The starting design was a 65-residue helical minibinder set against a uridine kinase from the Terrabacteria group of bacteria. Every structure and binding outcome described here was computed, and none was measured.

Target sequence: MKRDWCVLLIGGASGSGKTCVSYPIAKLYDVNLIEADDFQVFLEAVSTPEQQPEIHYWDTHPDWQLEGAEATVGQLIDVGRAFIPGLEAVIINHIESDMPVVIEGDFILPELCSLFDGSKVKSVFIHEPSREQILNNFLAREPDYGLQEYRTDVSHKYGNWLAAECSRYGIPVIESKPWNTVIDRILSM

Starting design: DEEEELLKQYERQLEFLLENAGDSSYEEYKEIYELFEKYKDNPSDEELEKKVKRKLKKVRRRMFR

Computed backbone of the complex, before any changes:
């Protein structure tokens, strides 16, 4: 597959299918894939709440779920903003080293994507606008685990916020459905 | 004072998890709650606090994936 970018950023909320599309896309372009969730684990391990209060919010506020789904979305956005300096550095390192990569994750914000002029960095966000579809996606993964309604509310609200931010920055948003065309739609953008 | 508020936050979170547990998560949340009760009785025990924090972090990470 011929590409005209060095770094491809794939964003979207949990339950949108972004990981499912990201692996085939990286394979088609013959490039590596980075799951940005590993950076959350890394930052939690090497930083303190004083250094990174957004990254550690849920540890310093153990009852965070009682603040409600809208508050949780705000916390996800805060984490995404805290990620920007590190993700920017990773992206620049790949560009300067000529090391093509796909980076996917929940904490890739449209604001991060807007820092690049598009000559070497391309961005796309996967969006599932149906709350019911998001719930069914989570139930298919973990039918008996519980807390699926809360998780669905958060992902639905966060996904809608991401899509609105993409519109502000002129960043492509691709709906998850129909599933059988989603990869082709990403490739043809 | 800050420690007392933190313990209340842990308890509220664990009660929320148990109230919303499914068949496959109930025993996990119950285990965390029982560990928290030991920590509450010995709040200076840093090992108990670390164990409670680690288990709650695993629950959170699973929820956001």
């Amino acid at each position: 597959m011929k590409r005209d970018w060095c770094v491809l950023l794939i964003g979207g909320a949990s339950g949108s299918g972004k990981t499912c599309v990201s692996y085939p896309i990286a394979k088609l372009y013959d490039v590596n894939l980075i799951e940005a969730d590993d950076f959350q684990v890394f930052l939690e391990a090497v930083s303190t709440p004083e250094q990174q209060p957004e990254i550690h919010y849920w540890d310093t506020h153990p009852d965070w779920q009682l603040e409600g789904a809208e508050a949780t979305v705000g916390q996800l956005i805060d984490v995404g903003r805290a990620f920007i300096p590190g993700l920017e550095a990773v992206i620049i390192n790949h560009i300067e080293s000529d090391m093509p990569v796909v980076i996917e994750g929940d904490f890739i914000l449209p604001e991060l994507c807007s820092l690049f002029d598009g000559s070497k960095v391309k961005s796309v966000f996967i969006h599932e606008p149906s709350r019911e579809q998001i719930l069914n996606n989570f139930l298919a993964r973990e039918p008996d685990y519980g807390l699926q309604e809360y998780r669905t509310d958060v992902s639905h609200k966060y996904g809608n916020w991401l899509a609105a931010e993409c519109s502000r920055y002129g960043i492509p948003v691709i709906e998850s459905k129909p599933w059988n065309t989603v990869i082709d739609r990403i490739l043809s953008m | 004072d800050e420690e007392e508020e933190l313990l209340k936050q842990y308890e509220r979170q664990l009660e929320f998890l148990l109230e919303n547990a499914g068949d496959s998560s109930y025993e996990e949340y119950k285990e965390i709650y029982e560990l928290f009760e030991k920590y509450k009785d010995n709040p200076s025990d840093e090992e108990l606090e670390k164990k409670v924090k680690r288990k709650l972090k695993k629950v959170r990470r699973r929820m956001f994936r």

The binder sat on three patches. Its first helix lay along the target's Pro62, Asp63, Gln65 and Leu66. The following loop made backbone hydrogen bonds with the target's Asp144 and Tyr145, and the second helix also met that tyrosine. The end of the third helix and the tail offered basic side chains to the target's Asp37, Glu44, Asp59 and Glu142, and nonpolar ones to the region around its Trp58 and Trp64. Each variant was built on the best design so far, called the reference, which at first was this one.

The first swap was Tyr29→Val, in the binder's second helix, where the tyrosine packed against the target's Tyr145. It was predicted to lower affinity sharply from the reference. Valine kept no steady contact with the target, probably being too short to span the gap that the ring had filled.

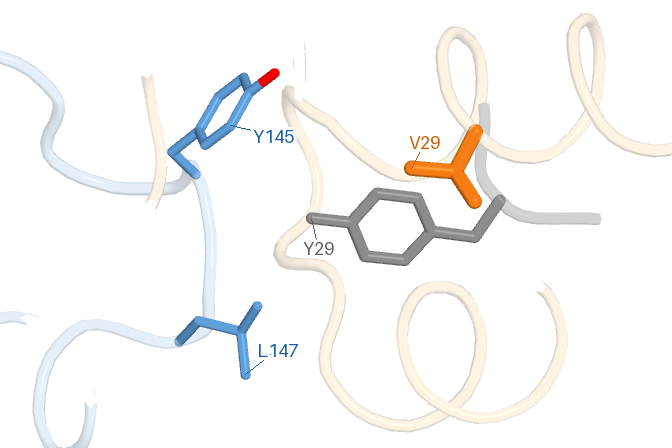
Tyr29→Val near the target's Tyr145 and Leu147, with the old side chain in gray, the new one in orange and target residues in blue. Throughout, dashed lines are the polar contacts of just the one model drawn; the text goes by what most predictions agree on, which may be fewer bonds.

Ala21→Leu in the binder's loop was paired with Glu28→Met in its second helix. The alanine had grazed the target's Tyr145 and Gly146, and the glutamate had hydrogen-bonded to Tyr145. Against the reference, this variant was predicted to be the weaker binder. Both new side chains packed on Tyr145, but the first helix lost packing against the target's Pro62, Asp63 and Leu66. A local gain may have been paid for elsewhere, though neither swap could be singled out.

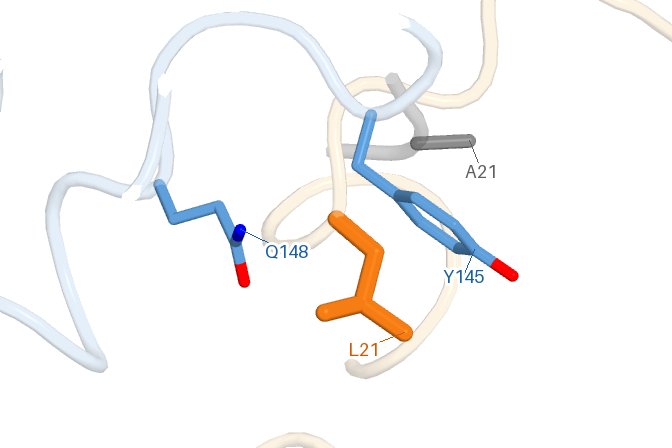
Ala21→Leu beside the target's Tyr145 and Gln148, with the old binder laid onto the new pose.

Tyr29→Arg again replaced the binder ring that rested on the target's Tyr145. The computed effect on binding was strongly unfavorable. Arginine formed a hydrogen bond to Tyr145 in place of the packing, and the first helix's contacts shifted. Together with the valine result, this suggested that reach alone was insufficient and that an aromatic face mattered here.

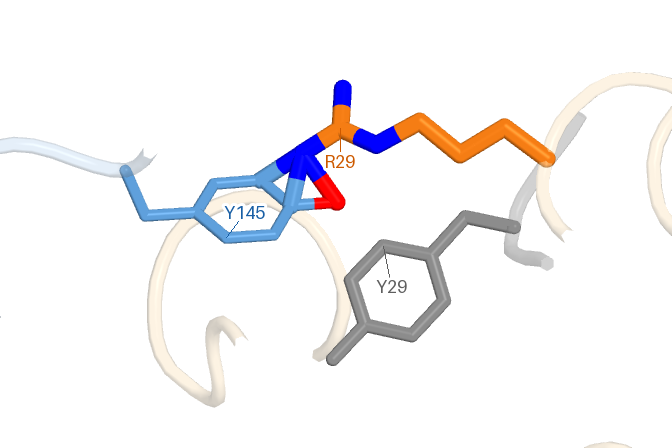
Tyr29→Arg beside the target's Tyr145, with the old binder laid onto the new pose.

Glu28→Met, removing the same hydrogen bond to the target's Tyr145, was next combined with Arg60→Lys in the third helix. That arginine formed a salt bridge with the target's Glu44 and lay against its Trp58 and Trp64. After these swaps, the binder was expected to hold on about as tightly as the reference, which stayed in place. Methionine packed on Tyr145, and lysine, another long chain with a positive tip, reproduced the arginine's contacts. The result pointed to Leu21 as the likelier liability in the earlier pair.

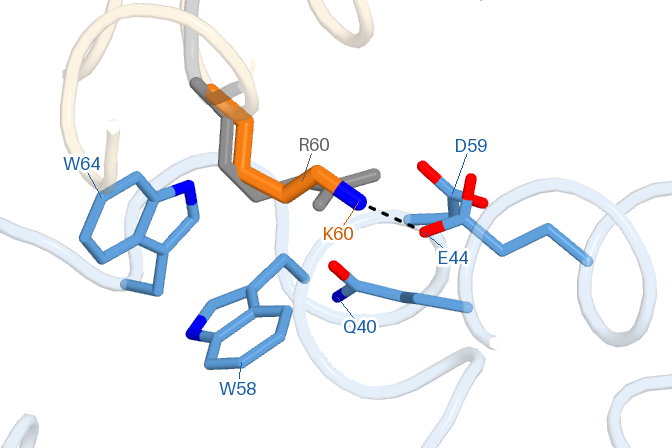
Arg60→Lys among the target's Gln40, Glu44, Trp58, Asp59 and Trp64.

Gln9→Ser shortened a first-helix side chain that packed on the target's Pro62 and Asp63. The modelled binder was left far less able to bind. Serine still touched Pro62 and hydrogen-bonded to Asp63, but the packing on Asp63 went, as did the bond from the binder's Gln13 to the target's Gln65. The longer glutamine may have helped to seat the helix.

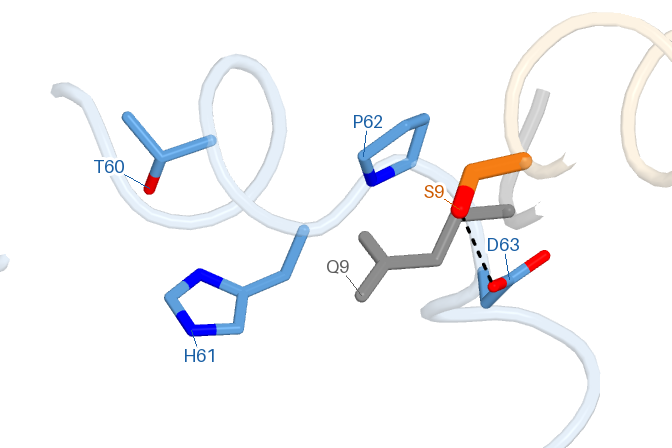
Gln9→Ser beside the target's Thr60, His61, Pro62 and Asp63.

Gly22→Val added a side chain to the binder's loop, where glycine made a backbone hydrogen bond with the target's Tyr145. The binder was predicted to bind about as tightly as before, and the swap was not kept. Valine packed on Tyr145, and the binder's Leu17 gained contact with the target's Leu147, while several hydrogen bonds to the backbone of Asp144 and Tyr145 disappeared. Gains and losses apparently cancelled.

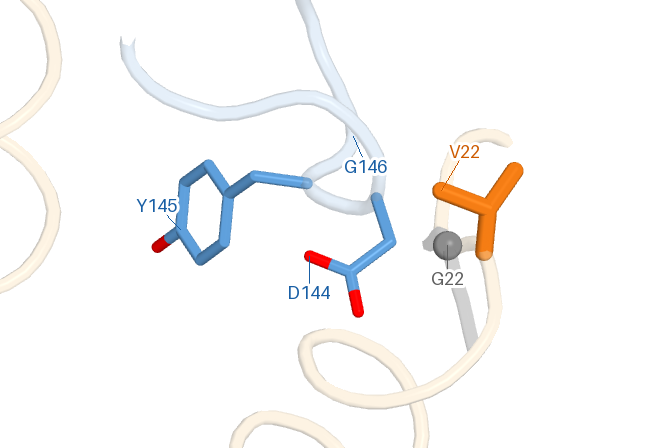
Gly22→Val beside the target's Asp144, Tyr145 and Gly146.

Gln13→Thr altered a first-helix residue that packed on the target's Pro62 and Asp63 and hydrogen-bonded to its Gln65. Predicted affinity stayed near that of the reference, which was retained. Threonine preserved the packing and bonded to the backbone of Pro62 instead, so one polar contact seemed able to stand in for the other.

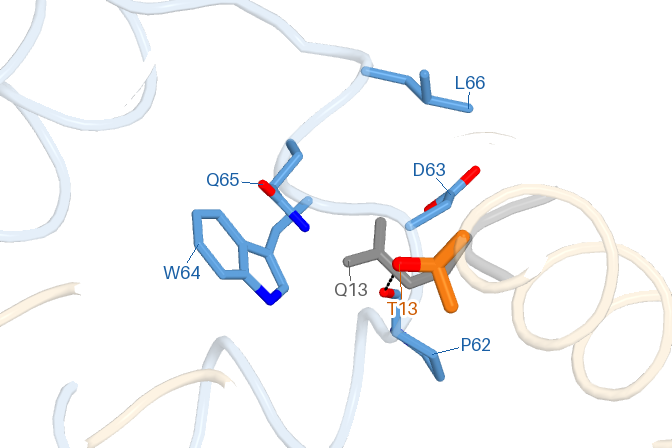
Gln13→Thr along the target's Pro62, Asp63, Trp64, Gln65 and Leu66.

Ala21→Ile enlarged the binder's loop residue that brushed the target's Tyr145 and Gly146. This variant was computed to be a much weaker binder than the reference. Isoleucine only skimmed the target's Tyr145 and Gln148, and the first helix lost the same packing as in the Leu21 variant. Extra bulk here probably disturbed the way the whole binder sat.

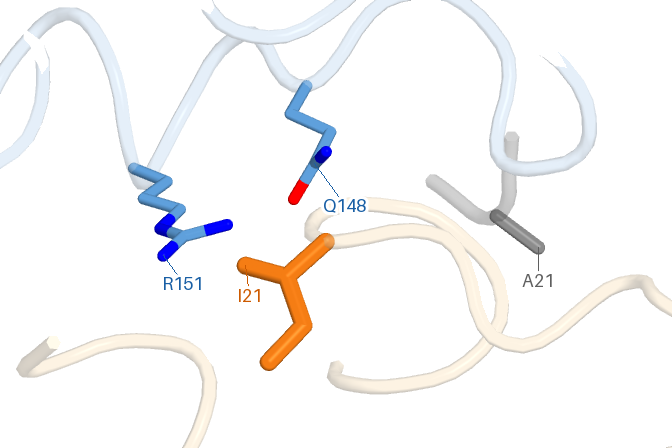
Ala21→Ile near the target's Gln148 and Arg151, with the old binder laid onto the new pose.

Phe64→Leu changed the end of the third helix, where the ring lay against the target's Trp58, Trp64, Thr72 and Leu76. Its predicted effect on binding was favorable, and the variant became the reference. Leucine kept both tryptophans but lost the other two partners, while the binder's Met63 exchanged the target's Trp64 for Leu147. The contacts did not readily explain the gain, although a smaller nonpolar side chain may have fitted more comfortably.

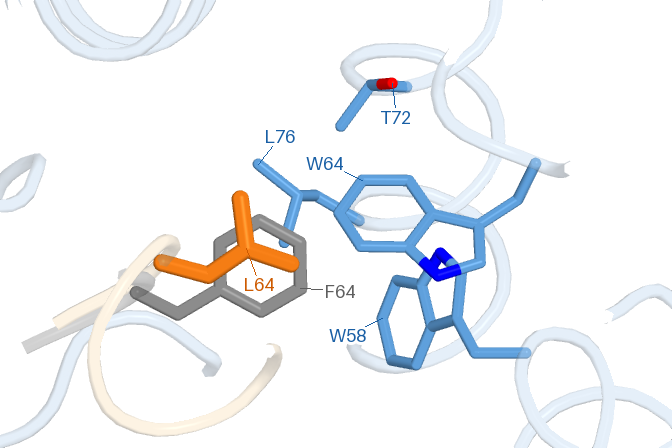
Phe64→Leu among the target's Trp58, Trp64, Thr72 and Leu76.

On this Leu64 background, Met63→Ile replaced the neighboring binder residue, which packed on the target's Leu147 and Arg151 and bonded to the latter through its backbone. The binder was then expected to hold the target more loosely than the reference did. Isoleucine kept the backbone bond and the Leu147 contact but no longer packed on Arg151. Methionine's long, flexible chain probably reached where a branched one could not.

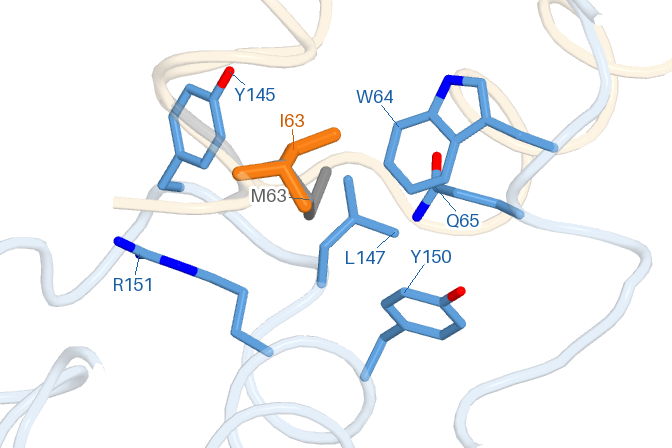
Met63→Ile among the target's Trp64, Gln65, Tyr145, Leu147, Tyr150 and Arg151.

Ala21→Lys, at the loop position bordering the target's Tyr145 and Gly146, came with Arg65→Val at the binder's tip, whose backbone bonded to the target's Ser14 and Arg141. The pair was predicted to leave the binder far less able to bind. Lysine made only glancing contact with Tyr145. Valine packed on the target's Asp106, and its backbone bonded to Ser14 and Arg151. The first helix lost packing, as it had with the other large residues at position 21, but removing a positive charge near the target's Asp37 may also have contributed.

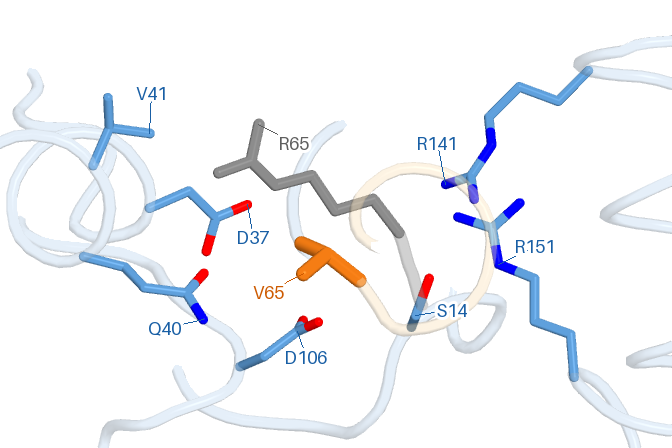
Arg65→Val among the target's Ser14, Asp37, Asp106, Arg141 and Arg151.

Tyr10→Phe and Phe16→Leu were made together in the first helix. The tyrosine rested on the target's Pro62, and the phenylalanine on its Gln65, Leu66 and Leu147. With both swaps, the binder was modelled to bind much less tightly. Phe10 still met Pro62, whereas Leu16 lost Leu147, and the binder's Met63 slipped off the target's Arg151. The smaller residue at position 16 was a plausible cause, but the missing tyrosine hydroxyl could not be excluded.

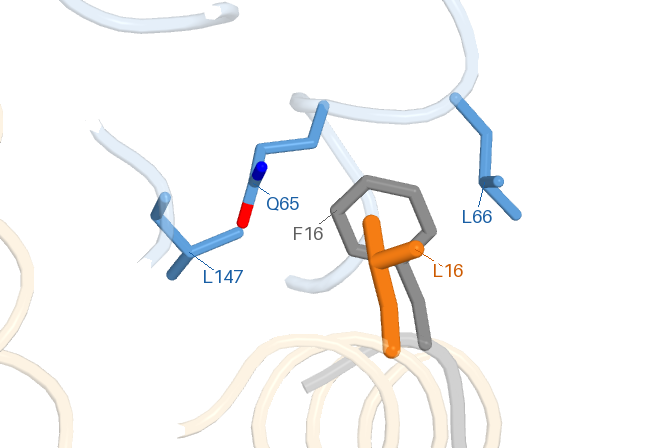
Phe16→Leu near the target's Gln65, Leu66 and Leu147.

Asn20→Trp replaced a residue at the end of the first helix that packed on the target's Leu147. Predicted affinity fell far below that of the reference. Tryptophan hydrogen-bonded to the target's Gln148 and packed on Gln148, Tyr150 and Arg151, yet the helix lost contacts with Pro62, Asp63 and Leu66. The large ring seemed to win its new partners by pulling the helix out of position.

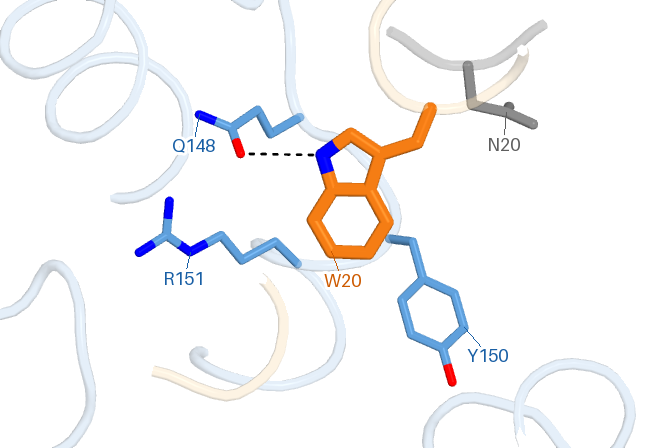
Asn20→Trp against the target's Gln148, Tyr150 and Arg151, with the old binder laid onto the new pose.

Leu17→Val trimmed a first-helix residue that only lightly touched the target's Gln65 and Leu147. Compared with the reference, it was predicted to be a far weaker binder. The complex could not be modelled with confidence, so no contacts explained the result. Leucine may have supported the binder's own fold, and valine is less at home in a helix.

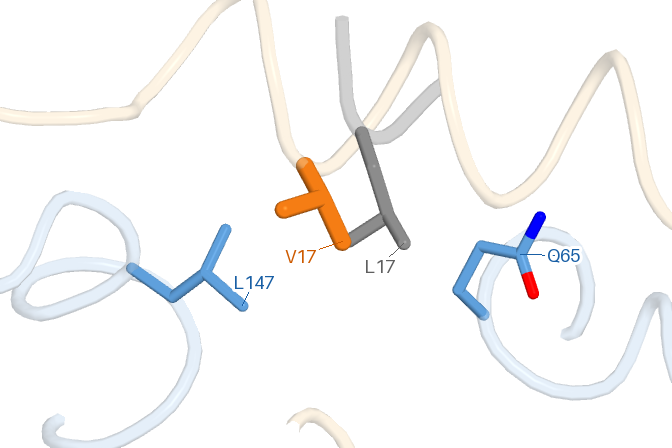
Leu17→Val near the target's Gln65 and Leu147.

Leu6→Lys put a charge early in the first helix, where leucine packed on the target's Pro62. The computed effect on binding was unfavorable. Lysine found no lasting partner on the target, consistent with a proline ring being better served by a nonpolar neighbor.

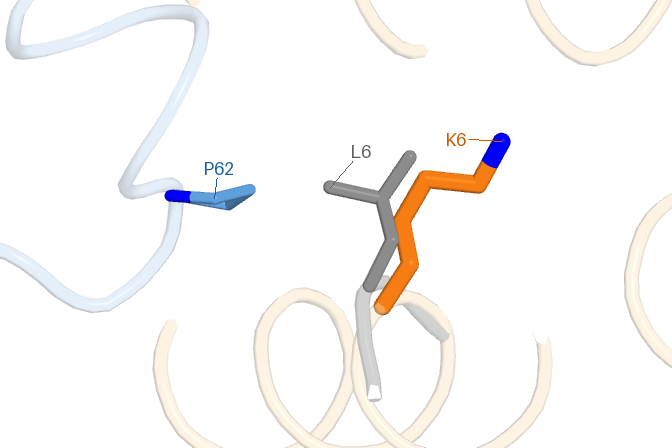
Leu6→Lys near the target's Pro62.

Gln13→Tyr in the first helix was combined with Lys57→Arg in the third. The glutamine touched the target's Pro62 and Asp63 and bonded to its Gln65, while the lysine formed a salt bridge with its Asp59. Afterward, the binder was predicted to hold on more tightly than the reference, and both swaps were kept. Tyrosine retained the glutamine's contacts and added packing on the target's Trp64 and Gln65. Arginine kept the salt bridge and also lay against the target's Glu44, while the binder's Met63 gained Tyr145 and Tyr150. Both swaps extended existing contacts, and the credit could not be divided between them.

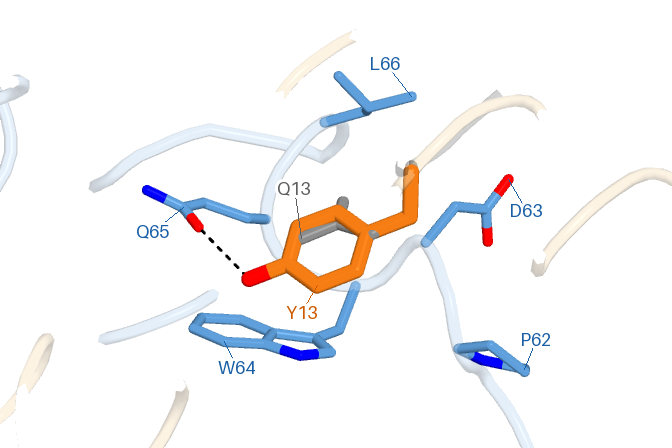
Gln13→Tyr along the target's Pro62, Asp63, Trp64, Gln65 and Leu66.

This variant was the best design overall, carrying Gln13→Tyr, Lys57→Arg and Phe64→Leu. It was predicted to bind better than the start, with a confidently modelled interface.

Final design: DEEEELLKQYERYLEFLLENAGDSSYEEYKEIYELFEKYKDNPSDEELEKKVKRKLRKVRRRMLR

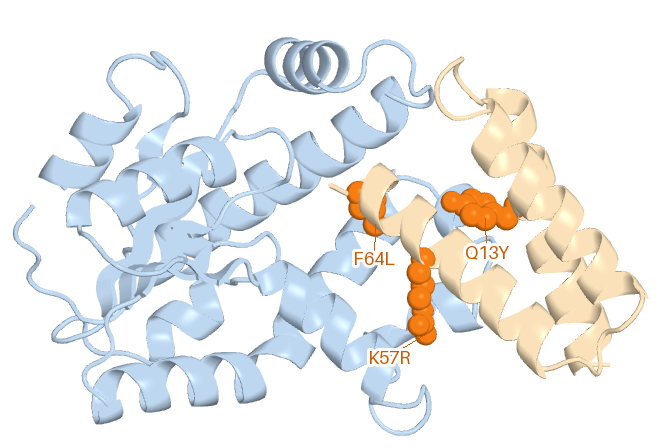
The final complex, with the target in pale blue, the binder in pale orange and the side chains that differ from the start as orange spheres.

The predictions favored a first helix seated closely along the target's Pro62 to Leu66, with nonpolar Leu6, full-length Gln9 and aromatic residues at 13 and 16, although those two rings were tested only in paired swaps. At the target's Tyr145, they favored an aromatic ring at binder position 29 and a small residue at 21. At the binder's far end, they favored flexible Met63, leucine over phenylalanine at 64 against the target's tryptophans, and long basic side chains at 57 and 60 facing its Asp59 and Glu44. The changes to avoid were bulk at binder positions 20 and 21, valine at 17, and any swap that bought a local contact at the cost of the first helix's seating.